# Antibody binding to a Hexamita phospholipid scramblase

The target is phospholipid scramblase from Hexamita inflata: MMVQKFYMQEKVFGFQNEFFIKNELGQDCFVVFSKLFSLAQKHSLLNCQRQELLSVENKLFSWLPTFYVKQNEQLLLTIKQECTCMSQELTITGTKNWKVLGDYFAHDFQIFENGQVVARISKAWFSWGDSFLIEVYYAQPEYVIAVVMAIHRIIEQQRRNSSNSMM

The starting antibody Fv, numbered sequentially along each chain: VH: QVQLVQSGAEVKKPGASVKLSCKASGYTFTDYYINWVRQAPGQGLEWIGRINPNDGETSYAQKFQGRATLTADESTSTAYMELSSLRSEDTAVYFCARQDFLSYYLVIAYWGQGTLVTVSS VL: DIQMTQSPSSLSASVGDRVTITCRASQSVVDYLNWYQQKPGKAPKLLIYAASKLQSGVPSRFSGSGSGTDFTLTISSLQPEDFATYYCQQNFRLPYTFGQGTKVEIK

Structure prediction before any mutation:
Amino acid sequence: MMVQKFYMQEKVFGFQNEFFIKNELGQDCFVVFSKLFSLAQKHSLLNCQRQELLSVENKLFSWLPTFYVKQNEQLLLTIKQECTCMSQELTITGTKNWKVLGDYFAHDFQIFENGQVVARISKAWFSWGDSFLIEVYYAQPEYVIAVVMAIHRIIEQQRRNSSNSMM
Amino acid sequence: QVQLVQSGAEVKKPGASVKLSCKASGYTFTDYYINWVRQAPGQGLEWIGRINPNDGETSYAQKFQGRATLTADESTSTAYMELSSLRSEDTAVYFCARQDFLSYYLVIAYWGQGTLVTVSS
Amino acid sequence: DIQMTQSPSSLSASVGDRVTITCRASQSVVDYLNWYQQKPGKAPKLLIYAASKLQSGVPSRFSGSGSGTDFTLTISSLQPEDFATYYCQQNFRLPYTFGQGTKVEIK
């Protein structure tokens, strides 16, 4: 079995509405496109032919971060952060039933299906700088990438909240 | 300190059932999986299954499907393994072990002392 | 199920020797490979996790290497307390599986 590896940029320069996900050879495999000033903060995951594979959008007015993954306006996955004191956990429900465990601020977490690892995300260096290294073992890559997109949004939200409380 | 204390040795006849206990202390019982592993005399280690004490989710090796039942009692911080339709080849030491969650590794580092189950006519 | 095959089944070595034990998986386990030491009448003791990471409290003479299907445990300078049986174990896929064990005897 071949492990599929993808690199997703850790930082977005300025206000950037498009960025690439590359393989080990530096070839573009996916494009993340965000519409500026969208209420639900919709991000589209596109293939190299710029056809939309999935979209990820925030649930408005939720107590804990919740994201909807859709294809052609059909809800495929709900990604929900769980409230735990001791660990960081996401629950994914829908066409996949997954759990995410680990430390997303350290870029170090795993995705499980029925207690078995299907993907691992870690911090890595790539040609453009610090990256998520996304290793996919037993999943469609686009679903794993959608989960990583949601985690990136959680990291951004918590960074914003910490800056505000210091004020 | 993390501690897993198992029930005492059992002697059973073929066809009987056995229920072993594993009492946990020194940590939050529902935050970690409990695995069960056995070792027949002079033989290697064999994984039986595991349980998530938080929600009761279980996984079993196919060899034990239908014969092994893993349960957990949150109020007593105790995991149980029941094995039915015992045969002589079930004679073994049975270990419980806590599976730690590290962000990467899911290691099994804390083991009980083992319980000998002897099945003989 | 992922079969784990250890080599050798047993070995004899002198104090101070470098000992190498190998483990092969029937399919890739990436780096989800652990090494245990077991002495008679005792529970297994974790030595190495994630193929190469040393468990807390384990002497630095123990080291692990490998990824995918081929893994190695090395004891750089064998000590009298290292007389034991050693097992590799994969935790990549359920059911978790162990190698058959390697008995290390001191000459």
């Amino acid at each position: 079995m071949m492990v599929q590896k993808f690199y997703m940029q850790e930082k977005v320069f300025g206000f950037q509405n498009e960025f690439f996900i590359k393989n080990e050879l530096g070839q573009d495999c996916f494009v993340v496109f965000s519409k500026l000033f969208s209420l639900a903060q919709k991000h589209s995951l596109l293939n190299c032919q710029r056809q939309e594979l999935l979209s990820v959008e925030n649930k408005l007015f939720s107590w804990l971060p919740t994201f909807y993954v859709k294809q052609n306006e059909q809800l495929l996955l709900t990604i929900k952060q769980e409230c735990t004191c001791m660990s960081q956990e996401l629950t994914i429900t829908g066409t996949k039933n997954w759990k995410v465990l680990g430390d997303y601020f350290a870029h170090d977490f795993q995705i499980f299906e029925n207690g078995q690892v299907v993907a691992r995300i870690s911090k890595a260096w790539f040609s453009w700088g610090d990256s998520f290294l996304i290793e996919v073992y037993y999943a469609q890559p686009e679903y794993v990438i959608a989960v990583v997109m949601a985690i990136h949004r959680i990291i951004e939200q918590q960074r914003r909240n910490s800056s505000n409380s210091m004020m | 300190q993390v501690q897993l204390v198992q029930s005492g040795a059992e002697v059973k006849k073929p066809g009987a059932s056995v229920k072993l206990s594993c009492k946990a202390s020194g940590y939050t019982f529902t935050d970690y999986y409990i695995n069960w592993v056995r070792q027949a005399p002079g033989q290697g280690l064999e994984w039986i299954g595991r349980i998530n004490p938080n929600d009761g989710e279980t996984s079993y090796a196919q060899k034990f499907q239908g014969r092994a039942t893993l349960t957990a009692d949150e109020s007593t911080s105790t995991a149980y393994m029941e094995l039915s339709s015992l045969r002589s080849e079930d004679t073994a030491v049975y270990f419980c072990a806590r599976q730690d969650f590290l962000s990467y590794y899911l290691v099994i580092a804390y083991w009980g002392q083992g319980t000998l189950v002897t099945v003989s006519s | 199920d992922i079969q784990m095959t250890q080599s050798p089944s047993s070995l004899s070595a002198s104090v101070g020797d470098r000992v190498t034990i190998t483990c092969r998986a029937s399919q890739s386990v990436v780096d989800y490979l652990n090494w245990y030491q077991q002495k008679p009448g005792k529970a297994p003791k974790l030595l190495i996790y994630a193929a190469s990471k040393l468990q807390s409290g384990v002497p630095s003479r123990f080291s692990g290497s490998g990824s995918g299907t081929d893994f190695t445990l090395t004891i750089s300078s064998l000590q009298p307390e290292d007389f034991a049986t050693y097992y590799c174990q994969q935790n990549f896929r359920l059911p978790y599986t162990f190698g058959q064990g390697t008995k290390v005897e001191i000459k």

All structures and effects here come from comparing computed complexes, not from measurement.

## CDR-L1 and the CDR3 loops

Problem: Heavy-chain Tyr104 (CDR-H3) hydrogen-bonds through its backbone to target Gln110. Light-chain Tyr32 (CDR-L1) hydrogen-bonds to Gln110 too, and packs against it, Val117 and Tyr137. What happens with alanine in place of Tyr104, isoleucine in place of Tyr32, and serine in place of heavy-chain Glu57, which has no stable contact?

Solution: Predicted affinity is far lower, and no reliable complex emerges. Alanine could still make a backbone bond, so lost side-chain bulk at either tyrosine is a plausible cause.

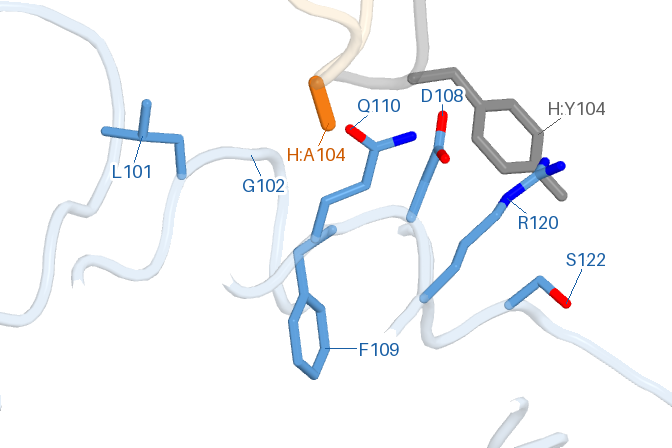
Alanine in place of heavy-chain Tyr104 near target Leu101, Gln110 and Arg120, with the old side chain gray, the new one orange and target residues blue. These views use one predicted model apiece and draw its polar contacts as dashes; a bond that most other predictions lack is treated as absent in the text.

Problem: Light-chain Phe92 (CDR-L3) rests against target Met1, Val117, Tyr137 and Tyr138, while heavy-chain Asp31 has no lasting contact. How does the starting design fare with leucine in place of Phe92 and phenylalanine in place of Asp31?

Solution: The pair is predicted to be very damaging, leaving the binding mode uncertain. Leucine is hydrophobic but may lack the flat face that suits this aromatic patch.

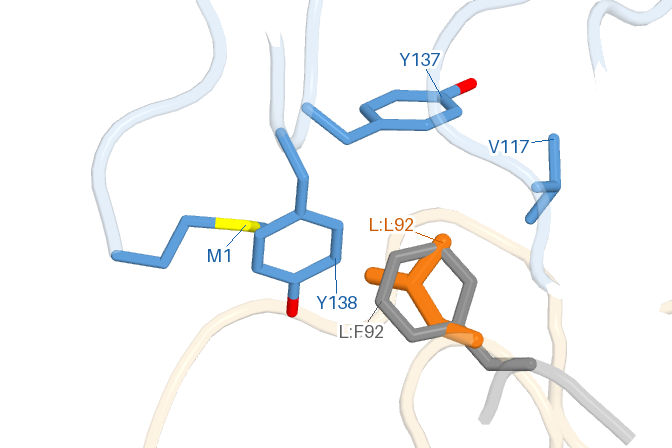
Leucine in place of light-chain Phe92, with target Met1, Val117, Tyr137 and Tyr138.

Problem: Heavy-chain Tyr104 and light-chain Tyr32 both bond to target Gln110. What follows from arginine in place of Tyr104, histidine in place of Tyr32, and glycine in place of the noncontacting heavy-chain Asp31?

Solution: This design is expected to be a much weaker binder than the start and cannot be placed reliably. Both tyrosines give way to more polar residues, which may pack poorly here.

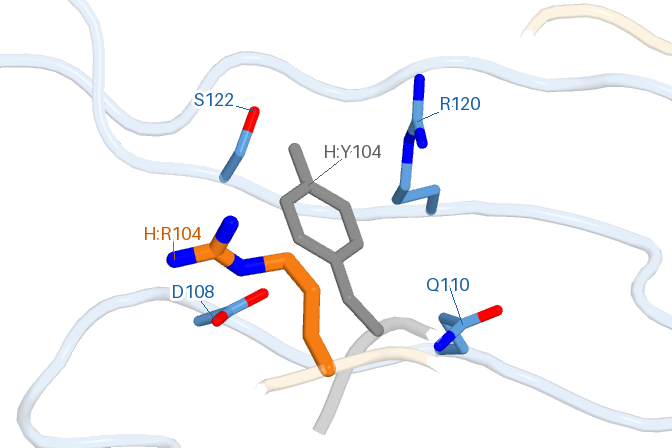
Arginine in place of heavy-chain Tyr104, overlaid on the earlier design's pose, with target Asp108, Gln110 and Arg120.

Problem: Beside light-chain Phe92 and its aromatic patch, Arg93 hydrogen-bonds to target Gln116 and the Val117 backbone, and packs against Gln116 and Tyr138. What about leucine in place of Phe92, asparagine in place of Arg93, and serine in place of heavy-chain Asp55, which makes no regular contact?

Solution: The mutations are predicted to diminish binding sharply, with no dependable structure, so the starting design stands. Leu92 recurs with different partners, adding to the suspicion that the ring matters. Asparagine may also lack arginine's reach.

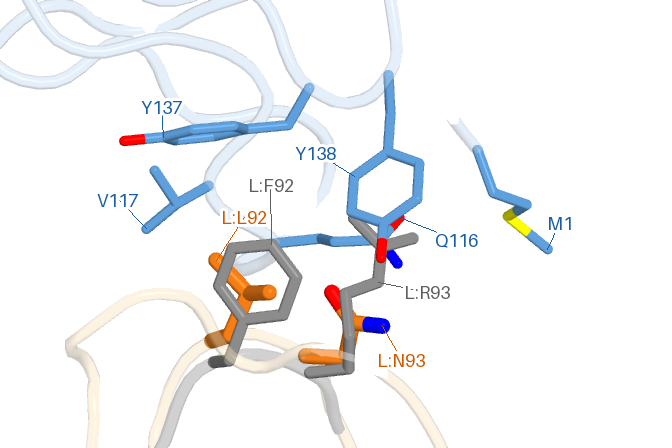
Leucine and asparagine in place of light-chain Phe92 and Arg93, with target Met1, Gln116, Val117, Tyr137 and Tyr138.

## Around target Gly115 and Val117

Problem: Heavy-chain Arg50 (CDR-H2) lies against Gly115 in a target loop and hydrogen-bonds to its backbone. Heavy-chain Ser103 grazes target Gln110, and light-chain Gln27 has no stable contact. What is the effect of tyrosine in place of Arg50, arginine in place of Ser103, and isoleucine in place of Gln27?

Solution: Predicted affinity is higher, and all three mutations carry forward. Tyr50 keeps arginine's contacts, while Arg103 and Ile27 make no consistent ones. Heavy-chain Tyr33 now packs against target Asn114, and light-chain Tyr96 bonds to the Gly115 backbone. A rigid ring may seat this loop better than a flexible arginine, though its contribution is not isolated.

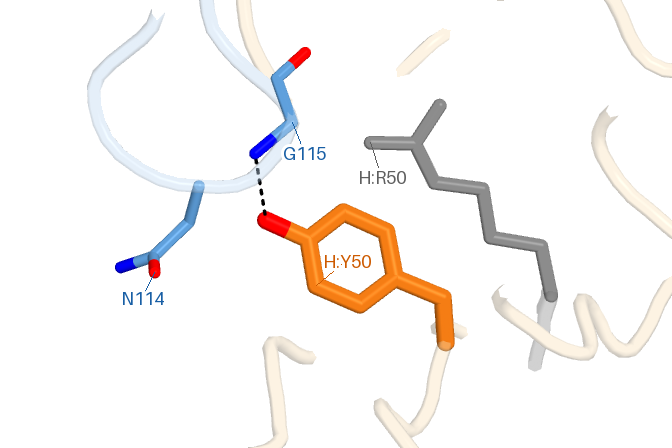
Tyrosine in place of heavy-chain Arg50, with target Asn114 and Gly115.

Problem: Heavy-chain Leu106 (CDR-H3) packs against target Phe112 and Gly115, and light-chain Tyr32 covers target Gln110, Val117 and Tyr137. What do valine in place of Leu106 and serine in place of Tyr32 do?

Solution: Predicted affinity falls far below that of the best design so far, and the complex is uncertain. Both side chains shrink, probably leaving hydrophobic surface uncovered.

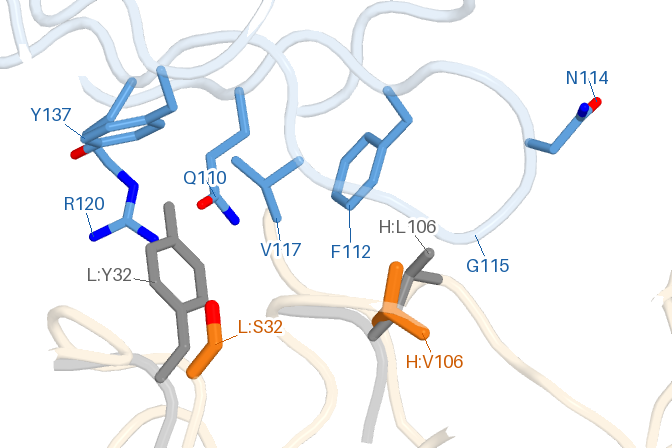
Serine in place of light-chain Tyr32 and valine in place of heavy-chain Leu106, with target Gln110, Phe112, Val117 and Tyr137.

Problem: Heavy-chain Phe101 touches target Leu101, and light-chain Tyr32 both packs against and bonds to target Gln110. How does the design respond to methionine in place of Phe101 and phenylalanine in place of Tyr32?

Solution: The pair is predicted to boost binding and is kept. Met101 still touches Leu101. Phe32 gives up the hydrogen bond but still packs against Gln110, Val117 and Tyr137, suggesting that the ring matters more than the hydroxyl. Either mutation could supply the gain.

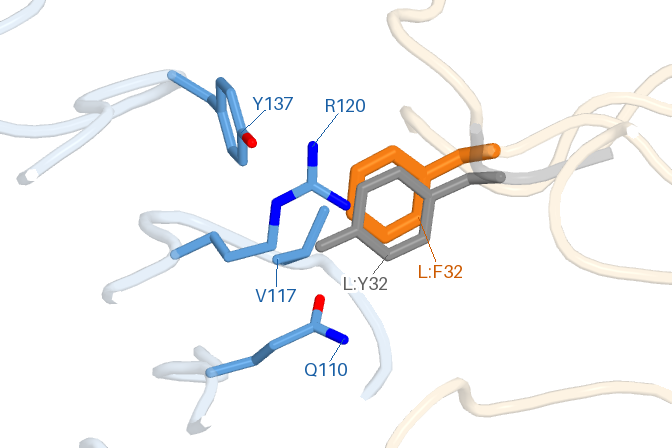
Phenylalanine in place of light-chain Tyr32, with target Gln110, Val117, Arg120 and Tyr137.

Problem: Heavy-chain Leu106 lies against target Phe112, and light-chain Tyr96 (CDR-L3) bonds to the target's Gly115 backbone. What results from asparagine in place of Leu106 and histidine in place of Tyr96?

Solution: A weaker binder is expected than the best design so far. Asn106 still meets Phe112, now joined by heavy-chain Met101, but His96 has no lasting contact, and heavy-chain Tyr50 also loses its Gly115 bond. Histidine may be too short to hold the loop.

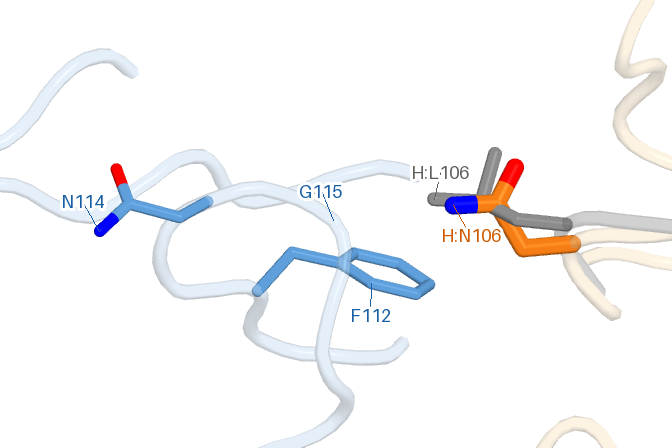
Asparagine in place of heavy-chain Leu106, with target Phe112, Asn114 and Gly115.

## The target's strands and flanking loops

Problem: Heavy-chain Tyr105 hydrogen-bonds to target Arg120, while neighboring Leu106 packs against target Phe112. What comes of phenylalanine in place of Tyr105 and aspartate in place of Leu106?

Solution: These mutations are predicted to be highly damaging. Phe105 packs against Leu101 and Phe112 instead, heavy-chain Tyr104 meets Arg120, and Asp106 only brushes Gln110 and Phe112. Heavy-chain Tyr33, Tyr50 and Glu57 lose contacts with the Asn114–Gly115 loop. A charge beside Phe112 probably fits poorly and may shift the interface.

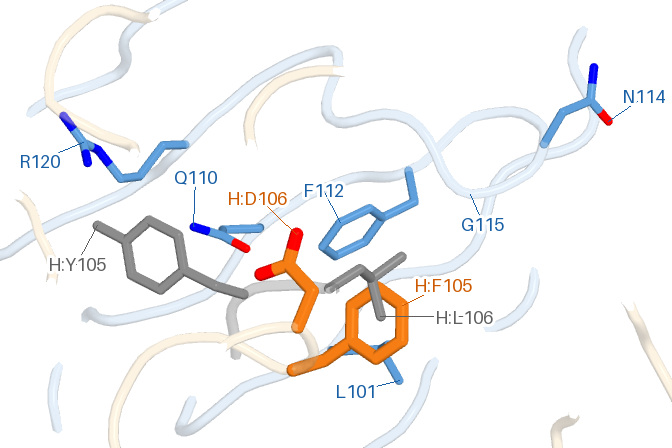
Phenylalanine and aspartate in place of heavy-chain Tyr105 and Leu106, with target Leu101, Gln110, Phe112 and Arg120.

Problem: Light-chain Phe32 covers target Gln110, Val117 and Tyr137, and light-chain Arg93 now rests on target Met1. What happens with tyrosine in place of each?

Solution: Predicted affinity is lower than for the best design so far. Tyr32 regains the Gln110 bond but no longer packs against Tyr137. Tyr93 touches Met1 and Tyr138 and bonds to the Tyr137 backbone. These contacts do not readily explain the decline.

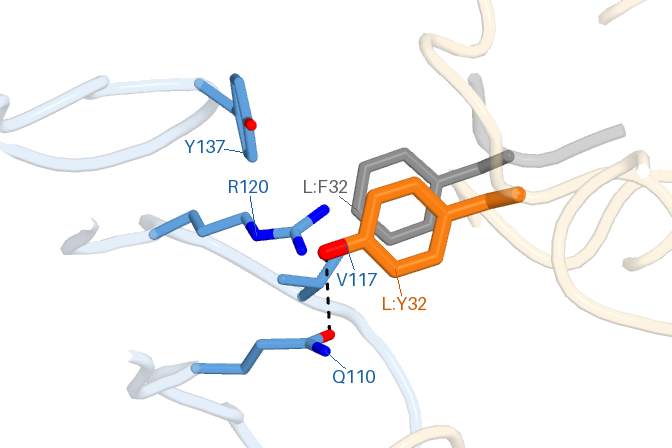
Tyrosine in place of light-chain Phe32, with target Gln110, Val117, Arg120 and Tyr137.

Problem: Heavy-chain Tyr50 bonds to the target's Gly115 backbone, and Glu57, also in CDR-H2, now bonds to and packs against target Asn114. What about arginine in place of Tyr50 and aspartate in place of Glu57?

Solution: The pair is predicted to diminish binding greatly. Arg50 only skims the loop, Asp57 loses steady contact, and heavy-chain Tyr33 leaves Asn114. Heavy-chain Met101 leaves target Leu101, while Tyr104 shifts from target Gly102 toward Asp108 and Gln110. Arginine reached Gly115 in the starting design, so the shorter aspartate may share responsibility.

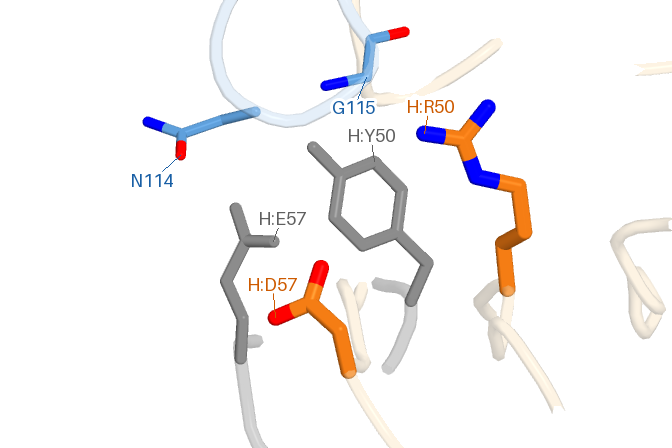
Arginine and aspartate in place of heavy-chain Tyr50 and Glu57, with target Asn114 and Gly115.

## Around target Gln110

Problem: Heavy-chain Tyr104 keeps its backbone bond to target Gln110 and packs against target Leu101, Gly102 and Asp103. Light-chain Tyr96 bonds to the target's Gly115 backbone. What follows from aspartate in place of Tyr104 and phenylalanine in place of Tyr96?

Solution: A far weaker binder is expected, with no trustworthy structure. Aspartate may be repelled by target Asp103 and Asp108, and phenylalanine lacks the hydroxyl for bonding to Gly115.

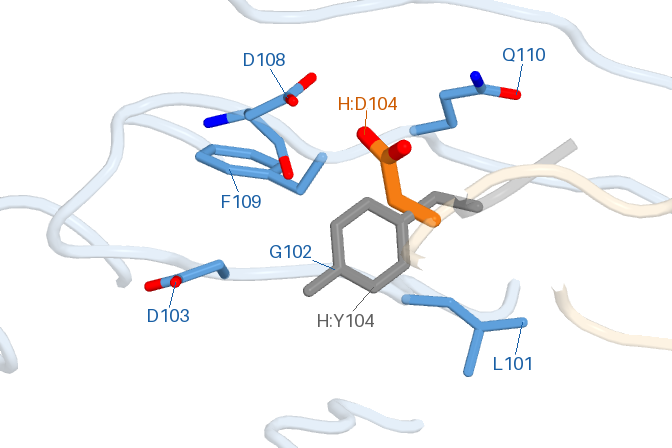
Aspartate in place of heavy-chain Tyr104, with target Leu101, Gly102, Asp103, Asp108 and Gln110.

Problem: Light-chain Phe32 lies over target Gln110, Val117 and Tyr137, and light-chain Arg93 touches target Met1. What is the effect of glycine in place of Phe32 and serine in place of Arg93?

Solution: Predicted affinity drops steeply, and the antibody's placement is uncertain. Losing the ring probably leaves a gap, in keeping with the isoleucine, histidine and serine designs, although each carries other mutations.

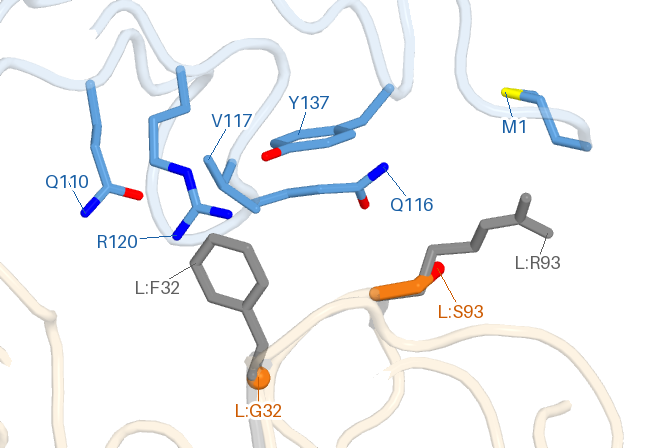
Glycine and serine in place of light-chain Phe32 and Arg93, overlaid on the earlier design's pose, with target Met1, Gln110, Val117 and Tyr137.

Problem: Heavy-chain Arg103 has no stable contact, while neighboring Tyr104 spans target Leu101 to Asp103 and bonds to Gln110. How does the design fare with threonine in place of Arg103 and leucine in place of Tyr104?

Solution: The pair is predicted to be advantageous and is kept. Leu104 retains the backbone bond and packs against Leu101 and Gln110, while Thr103 lightly touches Leu101 and Phe112. Heavy-chain Tyr33 gains a bond to Asn114, Leu106 meets Gly115, and light-chain Arg93 bonds to the Tyr137 backbone. Heavy-chain Glu57 and Met101 lose packing, and Tyr105 loses its Arg120 bond. Unlike alanine, arginine or aspartate, leucine offers uncharged bulk, which may be what position 104 needs, though Thr103 could contribute.

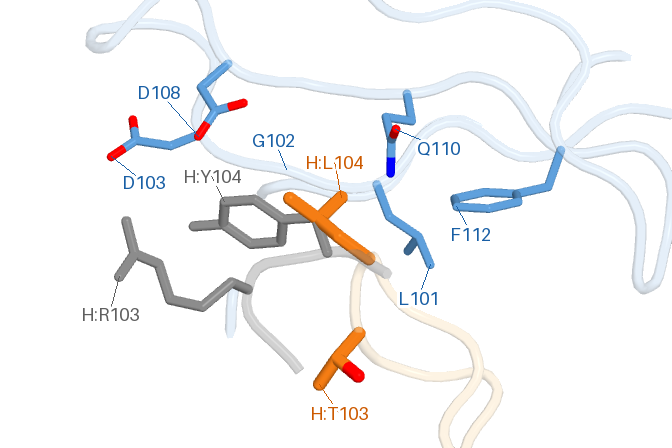
Leucine and threonine in place of heavy-chain Tyr104 and Arg103, with target Leu101, Gln110 and Phe112.

## The whole interface

This last design is the best overall, with a confidently modelled interface and far higher predicted affinity than the start. It carries heavy-chain Tyr50, Met101, Thr103 and Leu104, and light-chain Ile27 and Phe32.

Its sequence: VH: QVQLVQSGAEVKKPGASVKLSCKASGYTFTDYYINWVRQAPGQGLEWIGYINPNDGETSYAQKFQGRATLTADESTSTAYMELSSLRSEDTAVYFCARQDMLTLYLVIAYWGQGTLVTVSS VL: DIQMTQSPSSLSASVGDRVTITCRASISVVDFLNWYQQKPGKAPKLLIYAASKLQSGVPSRFSGSGSGTDFTLTISSLQPEDFATYYCQQNFRLPYTFGQGTKVEIK

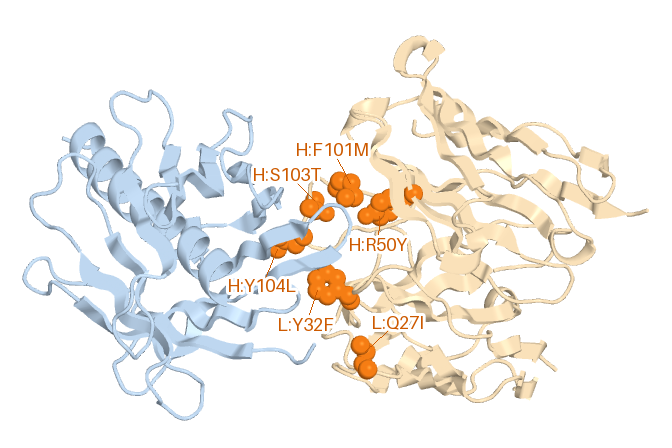
The final complex, with the target pale blue, the binder pale orange and side chains that differ from the start as orange spheres.

Because mutations always come in groups, preferences at single positions are inferences. On the target's strands, the predictions favor sizeable hydrophobic side chains: leucine at heavy-chain 104 against Leu101 and Gln110, with its backbone bonded to Gln110, and leucine at heavy-chain 106 against Phe112. Around target Val117 and Tyr137, they favor phenylalanine at light-chain 32 and 92.

At the target's Asn114–Gly115 loop, they favor tyrosines that can hydrogen-bond, at heavy-chain 33 and 50 and light-chain 96. Light-chain Arg93 is best retained beside target Tyr137 and Tyr138. The Asp31 salt bridge to target Arg120 and the Leu94 backbone bond to target Gln116, both from the light chain, persist but are untested.

The predictions disfavor small or charged residues at heavy-chain 104, smaller or polar ones at heavy-chain 106, loss of the six-membered ring at light-chain 32 or 92, and loss of the hydroxyl at light-chain 96.